# Reading a nanobody's grip on a bacterial RNA methyltransferase

## The surface under the binder

What does the binder cover? The target is ribosomal RNA small subunit methyltransferase D from Bacteria, an enzyme that methylates ribosomal RNA. The nanobody lies along a target strand running from A97 to H101. Around it are the loop residues A94, R95, N96, D102 and T112, and helix residues including P79, R86, L89, T90, R106, G109 and R110. Greasy patches alternate with many positive charges.

Which parts of the binder do the work? Mostly CDR3, whose backbone pairs with the target strand, with help from CDR1 and the framework. Binder residues are numbered sequentially along the chain shown, not by an antibody scheme.

How is any of this known? Structures and binding outcomes alike are computed predictions; nothing here was measured.

The target sequence: MKNNLLRIIGGEWRSRKLKFADVPGLRPTPDRVRETLFNWLQWHVPGARCLDLFAGSGALGLEALSRGARDVVMVEKHPAAAQALRDNLTLLGARNARLVHDDALRYLGRETEAFDLIFLDPPFRQKLLEPVLEKLFAQALLKQDGMIYLEQESEAETDFARFGLQVHRETTAGQVRSLLLVQS

The starting binder, and so the first parent sequence: QVQLVESGGGLVQAGGSLRLSCAASGSLGRIKRKGWYRQAPGKERELVAAITGGGSTDYADSVKGRFTISRDNAKNTVYLQMNSLKPEDTAVYYCNFEVYIDPDNPGLLIEYWGKGTPVTVSS

Here is the predicted structure of the unmutated complex.
Amino acid sequence: MKNNLLRIIGGEWRSRKLKFADVPGLRPTPDRVRETLFNWLQWHVPGARCLDLFAGSGALGLEALSRGARDVVMVEKHPAAAQALRDNLTLLGARNARLVHDDALRYLGRETEAFDLIFLDPPFRQKLLEPVLEKLFAQALLKQDGMIYLEQESEAETDFARFGLQVHRETTAGQVRSLLLVQS
Amino acid sequence: QVQLVESGGGLVQAGGSLRLSCAASGSLGRIKRKGWYRQAPGKERELVAAITGGGSTDYADSVKGRFTISRDNAKNTVYLQMNSLKPEDTAVYYCNFEVYIDPDNPGLLIEYWGKGTPVTVSS
């Protein structure tokens, strides 16, 4: 039997362990990577409006809520993953979150309010990143001082300058490259 | 696990009528709002009609007087009666349920979306 546990690293829910859905290919961002990311973001998360566009287990969006984000939108299209996120939001007594059981690009097409922080952990090798970035900027969904966190394959090559973005921070764990992007 | 299933779409001549249905399977909880959106080719998804848990309705201006939203709470189903259809109504129609995750916390919501049902109105 698989034990799919996500641990909240910091904030209000520090050390809470949450079950996440047993879905093929669904794995939370590793604890080390999440700790590094939220250390980079420690002065940016409190009071921030955040988007977790490929929420999965909720590792990024739930951590942001725990660390004082104003609100988080979590988008997840898989029924079992969305249900587990709903159950975990109830269990945590979360206050300001919107869970969207829909496709990421369909969601973006109707969103009009910009975010301070956007987390992008799309499924690898599905060529979703560039269409997502195009939609984000066409809809003006990143605030001027906002940041994008991105996970991609370590061999992936994306021209972030095309979107007016530059790499601010990065780290690699195995074959996953983790990037914090800012506007140029 | 909650899933939404739309039905009732299809091809119809201008001036005709269609009735869309959307049934929710699974345990929903307390519904804040449910309804219909549509997306025409090259356009973004737009609200068509919605109904709140209390029964209040909201319609896009382009469909007022022609479309009627209704519901069956016992079956967790929402309907859209579409009369006097125009070629401009051609779109994929999506149902949506907005549900309270915790009724005591109105800021904690889940949105469920259907896969869509195509409607084509020919001239």

## The CDR3 strand and the tip of CDR1

If you tried N105->Q in the binder's CDR3, what outcome for binding would you anticipate?

An improvement, by prediction, so Q105 joins the parent sequence. In the starting design, N105 hydrogen-bonds to the backbone of the target's A94 and packs against R95. Q105 has the same amide group on a longer side chain, yet it makes only slight contact with either residue. The contacts therefore do not explain the gain.

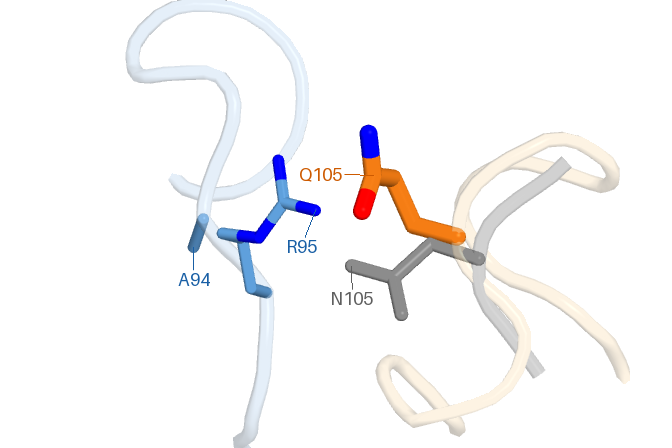
Close-up of N105->Q, with the old side chain in gray, the new one in orange and the target's A94 and R95 in blue. Here and below, any dashes link polar atoms that lie close in one sampled model; the text goes by what most predictions agree on, which may be fewer bonds.

How does L28->I, in CDR1, alter the way the binder recognises the target?

Recognition is predicted to stay about the same, and the parent sequence keeps L28. Here the binder's backbone hydrogen-bonds to the target's R86, and I28 keeps that bond. Swapping one greasy side chain for another of equal size probably matters little where the backbone makes the contact.

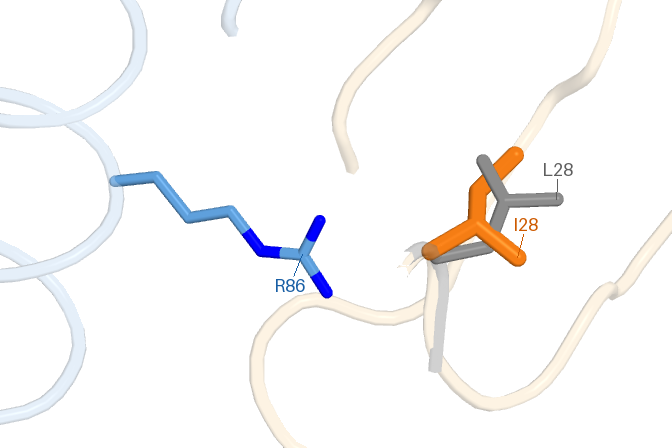
Close-up of L28->I beside the target's R86.

Is the E111->Y variant, changed in CDR3, predicted to be the better binder here?

No, it is predicted to be far worse, and E111 stays. E111 forms salt bridges with the target's R98 and R110, packs on R98 and V100, and pairs through its backbone with L99 and H101. With Y111 the model finds no pose it can trust, so the new contacts cannot be read. A likely reason for the fall is that tyrosine has no negative charge to offer the two arginines.

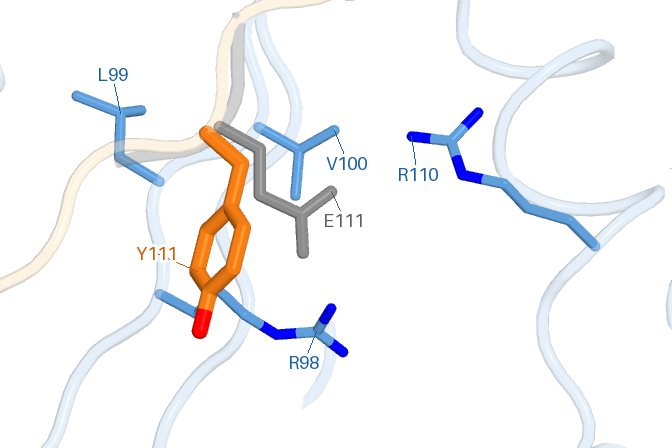
Close-up of E111->Y, the variant laid onto the earlier design's pose, with the target's R98, L99, V100 and R110.

Suppose G107->N were present in CDR3. Would this binder become a poorer binder of the target?

No, a better one is predicted, and N107 enters the parent sequence alongside Q105. G107 has no side chain to offer and contributes a backbone pairing with the target's A97. N107 keeps that pairing while its side chain hydrogen-bonds to N96 and packs against it. Nearby, Q105 now packs on R95. The gain plausibly comes from a polar side chain meeting a polar loop residue.

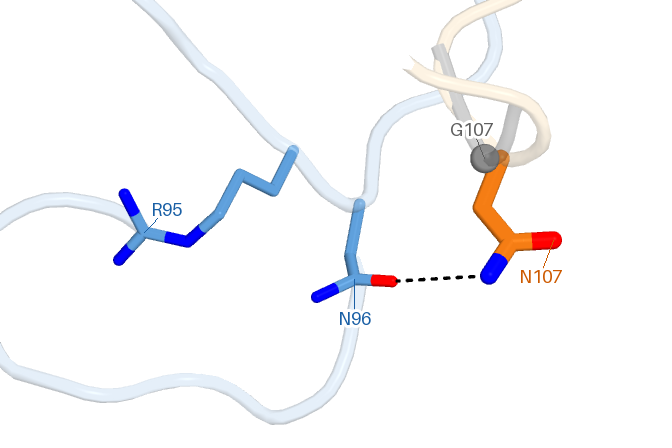
Close-up of G107->N, with the target's R95 and N96.

## Position 108 and its surroundings

Would the binder bind better or worse after L108->F, in the middle of CDR3?

Much worse, according to the prediction, so L108 remains. This leucine packs on the target's L89, A94 and A97, a small greasy patch. For F108 the model offers no dependable arrangement. Phenylalanine is also greasy, so its larger, rigid ring may be what fits badly.

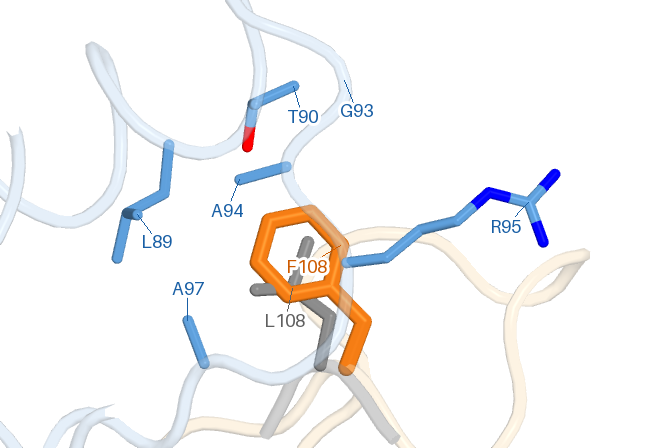
Close-up of L108->F, with the target's L89, T90, G93, A94, R95 and A97.

If you tried L108->M at the same position, what outcome for binding would you anticipate?

A decline, in the model's estimate, though not one of the large ones; the parent sequence is unchanged. M108 still packs on L89, A94 and A97, and adds R95 and N96. Meanwhile N107 loses its packing on N96, and both N107 and L109 lose backbone pairing with A97. The longer, more flexible side chain touches more of the target, but perhaps at the expense of its neighbours' contacts.

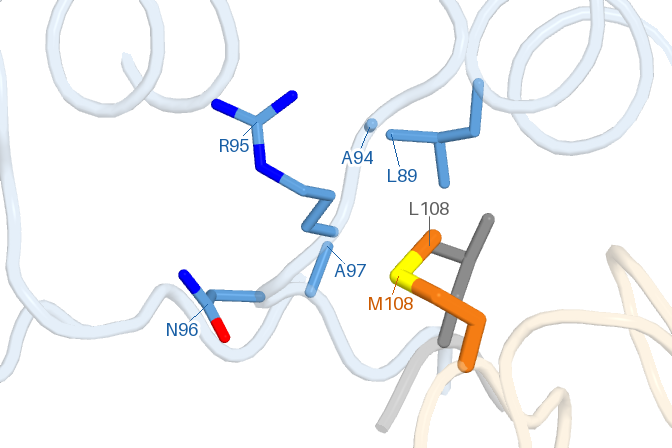
Close-up of L108->M, with the target's L89, A94, R95, N96 and A97.

How does G29->D, in CDR1, alter the way the binder recognises the target?

Recognition is predicted to worsen, and G29 is kept. The glycine only grazes the target's R86, while its neighbour L28 holds R86 through a backbone hydrogen bond. D29 makes no lasting contact of its own, and the L28 bond disappears. An acid near an arginine sounds promising, but here the opposite charges do not meet in the model.

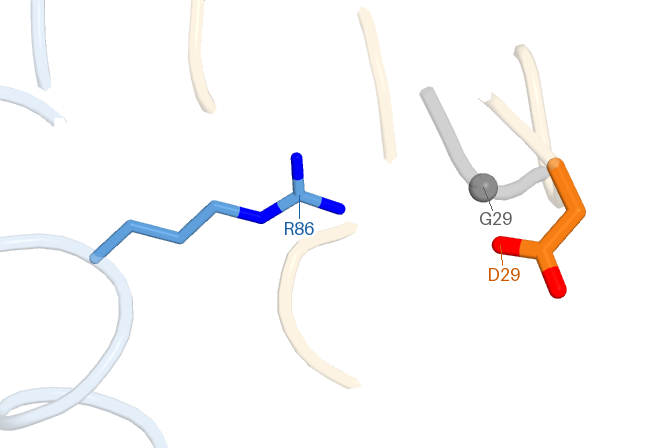
Close-up of G29->D beside the target's R86.

Is the L108->R variant predicted to be the better binder here?

No, the prediction is far worse, and L108 stays in place. The leucine's partners are still L89, A94 and A97 on the target. R108 yields no pose worth interpreting. A charged side chain probably pays a high price for sitting against a greasy patch, and this target surface is already rich in arginine.

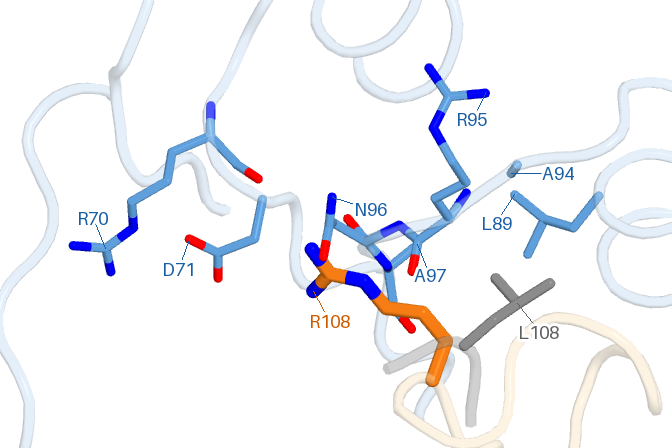
Close-up of L108->R, the variant laid onto the earlier design's pose, with the target's R70, D71, L89, A94, R95, N96 and A97.

Suppose G29->I were present in CDR1. Would this binder become a poorer binder of the target?

Yes, a poorer one is expected, so the glycine survives again. I29 finds no stable partner on the target, and once more the backbone hydrogen bond from L28 to R86 is lost. A greasy side chain and an acidic one thus end the same way, which hints that any added bulk at position 29 may disturb this turn.

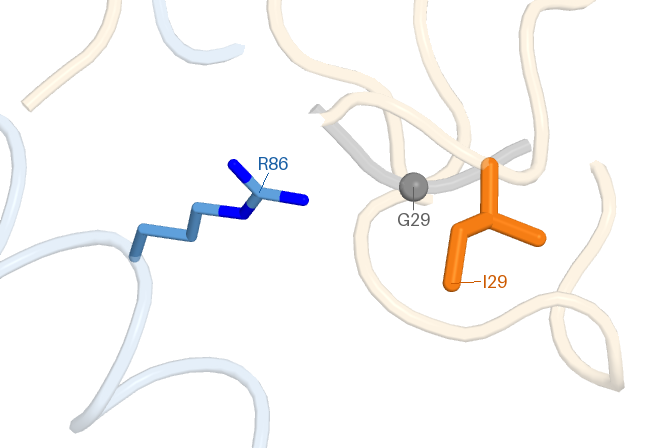
Close-up of G29->I beside the target's R86.

## The later half of CDR3, with position 108 revisited

Would the binder bind better or worse after Y112->A, near the end of CDR3?

Far worse, the model predicts, and Y112 is retained. The tyrosine hydrogen-bonds to the target's R86 and packs on H101. A112 is too small to replace either contact, and the model no longer settles on a believable complex. Losing the large aromatic side chain is the likely cause.

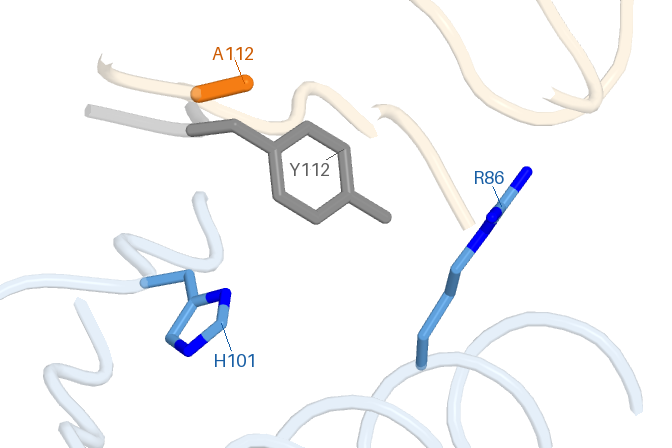
Close-up of Y112->A, with the target's R86 and H101.

If you tried I110->E in CDR3, what outcome for binding would you anticipate?

An improvement, again as a prediction, and E110 joins Q105 and N107 in the parent sequence. I110 packs on the target's R86 and L99. E110 keeps both contacts, adds a salt bridge with R86, and hydrogen-bonds to and packs on H101. Elsewhere, Y112 gains a hydrogen bond to H101 and E44 packs on T112, while Q1 loses A80, Y94 loses R106 and L28 loses its bond to R86. The new negative charge facing an arginine probably outweighs those losses.

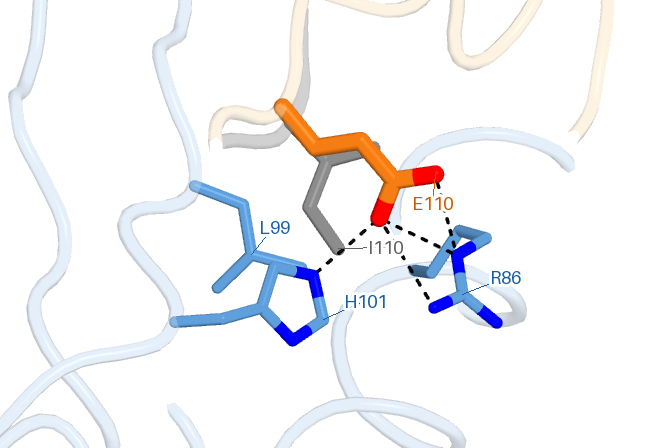
Close-up of I110->E, with the target's R86, L99 and H101.

How does L108->D alter the way the binder recognises the target?

Recognition is predicted to become far worse, so the leucine holds. D108 hydrogen-bonds to the backbone of the target's R95, N96 and A97, but gives up the packing on L89 and A94. I101 picks up contacts with L89 and T90, while N107 loses its packing on N96 and its backbone pairing with A97. The new polar contacts apparently do not repay the cost of placing a charge where a greasy side chain belongs.

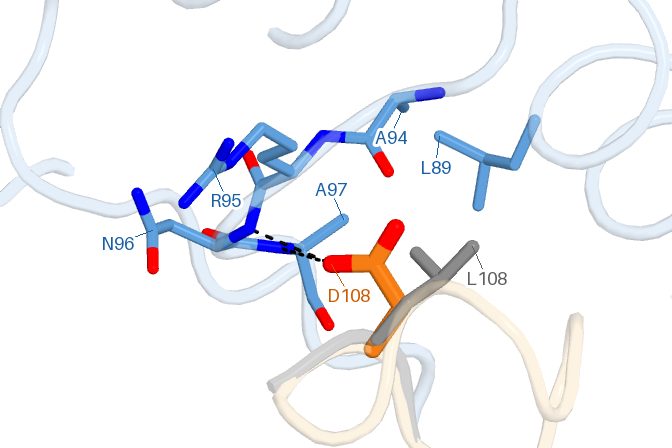
Close-up of L108->D, with the target's L89, A94, R95, N96 and A97.

Is the L109->V variant, one position further along, predicted to be the better binder here?

No, it is predicted to be comparable, and the parent sequence keeps L109. The leucine pairs through its backbone with the target's A97 and L99 and packs on R98. V109 does all of this too. Valine is slightly smaller but equally greasy, which fits the lack of any real change.

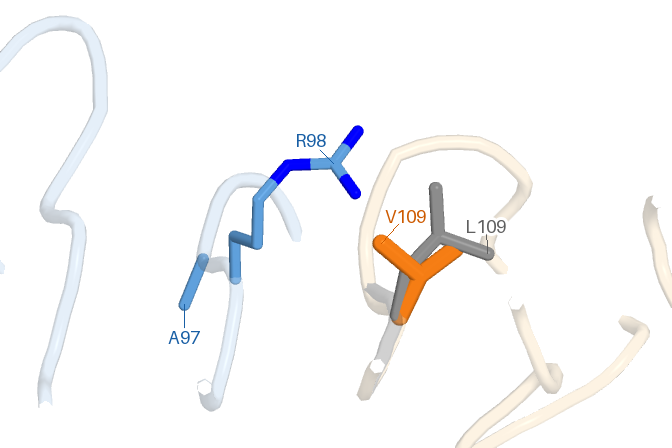
Close-up of L109->V, with the target's A97 and R98.

Suppose I101->L were present, earlier in CDR3. Would this binder become a poorer binder of the target?

Yes, a poorer one in the prediction, so I101 stays. The isoleucine packs on the target's R86; L101 reaches R86, L89 and L99. Two contacts vanish elsewhere: E44 with T112, and the packing of E110 on H101. Those losses may contribute, but the contacts give no clear reason why a similar side chain with more partners should do worse.

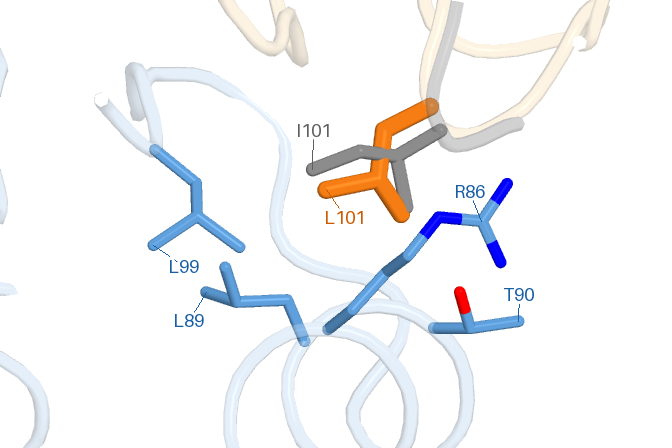
Close-up of I101->L, with the target's R86, L89, T90 and L99.

Would the binder bind better or worse after E111->L?

Much worse, apparently, by the model's reckoning, and the acid is kept. L111 preserves the backbone pairing with the target's L99 and H101 and still packs on R98. It loses the salt bridges with R98 and R110 and the packing on V100. E98 also loses its salt bridge with R98, L109 its packing on R98, and E110 its packing on H101. Like tyrosine before it, leucine brings no charge to balance the arginines, the likeliest reason for the drop.

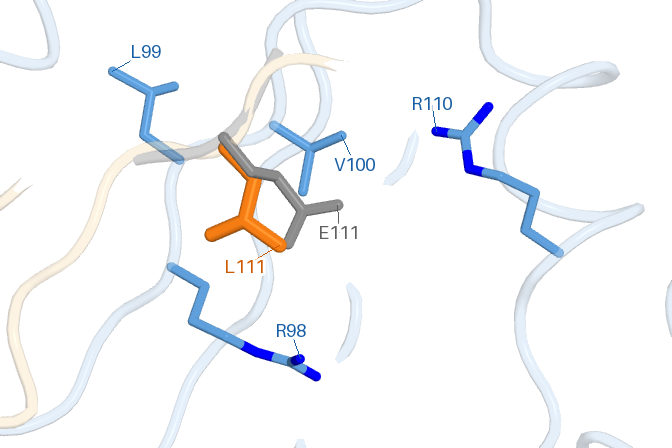
Close-up of E111->L, with the target's R98, L99, V100 and R110.

If you tried L108->E, what outcome for binding would you anticipate?

A steep decline, as predicted, and L108 remains. The leucine still packs on the target's L89, A94 and A97, and E108 gives no reliable pose to set against that. The result agrees with the aspartate and arginine variants: a charge of either sign seems unwelcome against this greasy patch.

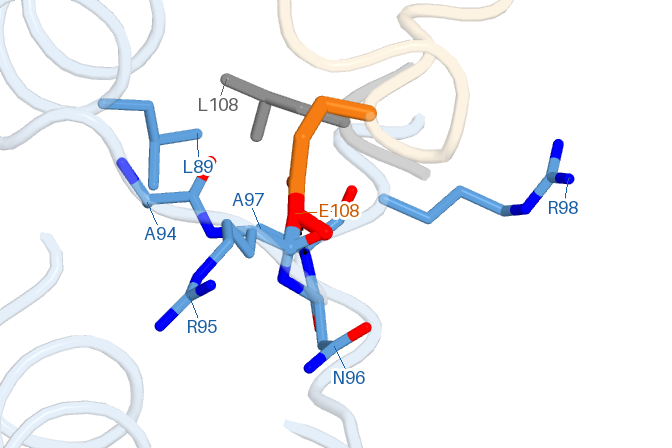
Close-up of L108->E, with the target's L89, A94, R95, N96, A97 and R98.

How does L108->F alter recognition of the target now that the parent sequence carries E110?

Recognition is again predicted to be far worse, and the leucine is retained. This time there is a pose to examine. F108 packs on L89, A94 and A97 as leucine does, and also on T90 and R95. Q105 gains R95 and W113 gains D102, but R45 now sits near the like charge of R106. E44 loses T112, N107 loses its packing on N96, and E110 loses its packing on H101. The ring's size again looks like the problem, since more contact at position 108 brings no benefit.

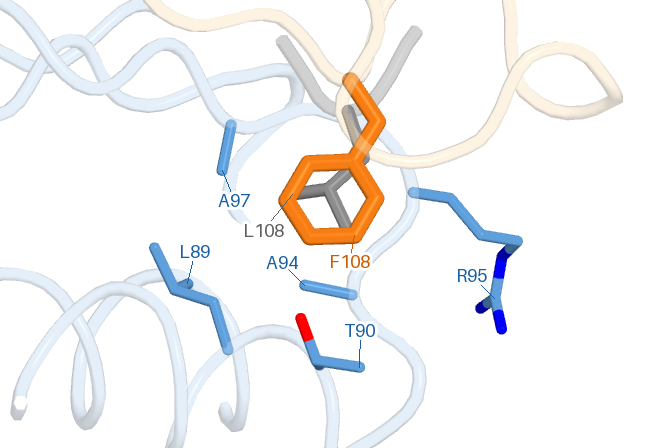
Close-up of L108->F, with the target's L89, T90, A94, R95 and A97.

Is the Y112->E variant predicted to be the better binder here?

No, it is predicted to be far worse, so Y112 stays. The tyrosine now hydrogen-bonds to both R86 and H101 and packs on H101. E112 forms a salt bridge with R86 and keeps both the hydrogen bond and the packing at H101. W113 gains D102, but E110 loses its contacts with H101 and E44 loses T112. As with alanine, the aromatic ring is gone, and a salt bridge seems not to make up for it.

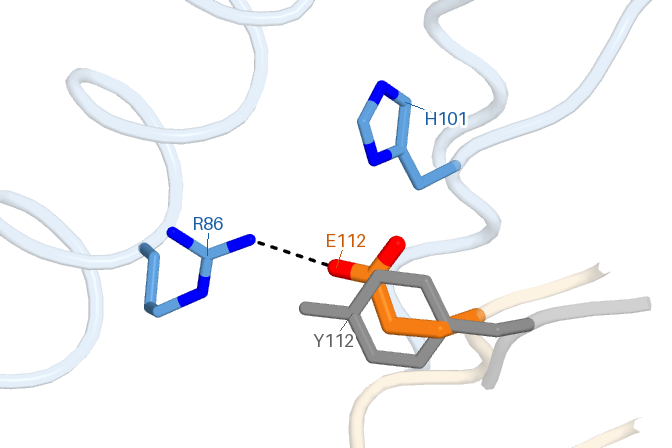
Close-up of Y112->E, with the target's R86 and H101.

## The whole interface

Which sequence stands at the end? The best design is the parent sequence carrying N105->Q, G107->N and I110->E, and it is predicted to bind far better than the starting binder. Its modelled interface is a confident one.

The final binder: QVQLVESGGGLVQAGGSLRLSCAASGSLGRIKRKGWYRQAPGKERELVAAITGGGSTDYADSVKGRFTISRDNAKNTVYLQMNSLKPEDTAVYYCNFEVYIDPDQPNLLEEYWGKGTPVTVSS

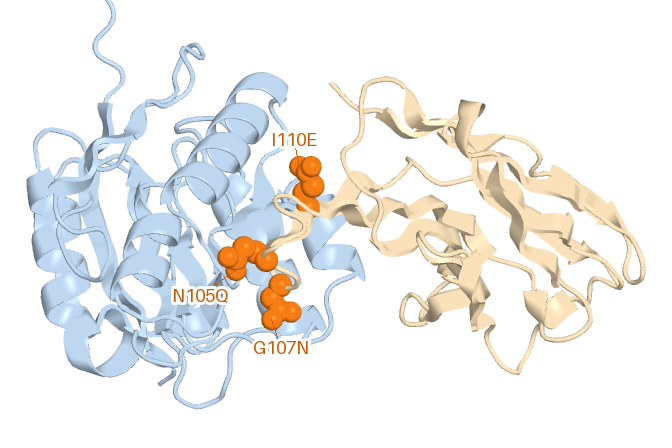
The whole final complex, with the target in pale blue, the binder in pale orange and the side chains that differ from the start as orange spheres.

What does this target want from a binder? The predictions favor a CDR3 strand that pairs with A97, L99 and H101 and matches each side chain to its neighbour.

At position 108, facing L89, A94 and A97, they favor leucine. Methionine costs something, while phenylalanine and all three charged residues tried cost a great deal.

At position 111, they favor a negative charge for R98 and R110; neither tyrosine nor leucine serves. Position 110 also gains from an acid, which meets R86 and H101. Acids are not a general remedy, though: they fail at 29, 108 and 112. Position 112 calls for tyrosine, beside the same R86 and H101.

At position 107, asparagine suits N96 better than bare glycine. Glutamine is preferred to asparagine at 105, for reasons the contacts leave open. Isoleucine is preferred to leucine at 101, again without a clear cause.

In CDR1, glycine is best left at 29, while 28 accepts leucine or isoleucine, just as 109 accepts leucine or valine.

What should a designer avoid? Charge or an aromatic ring at 108, loss of the acid at 111, and loss of the ring at 112. Counting contacts is also a poor guide: several variants touch more of the target at the changed position and are still predicted to bind worse.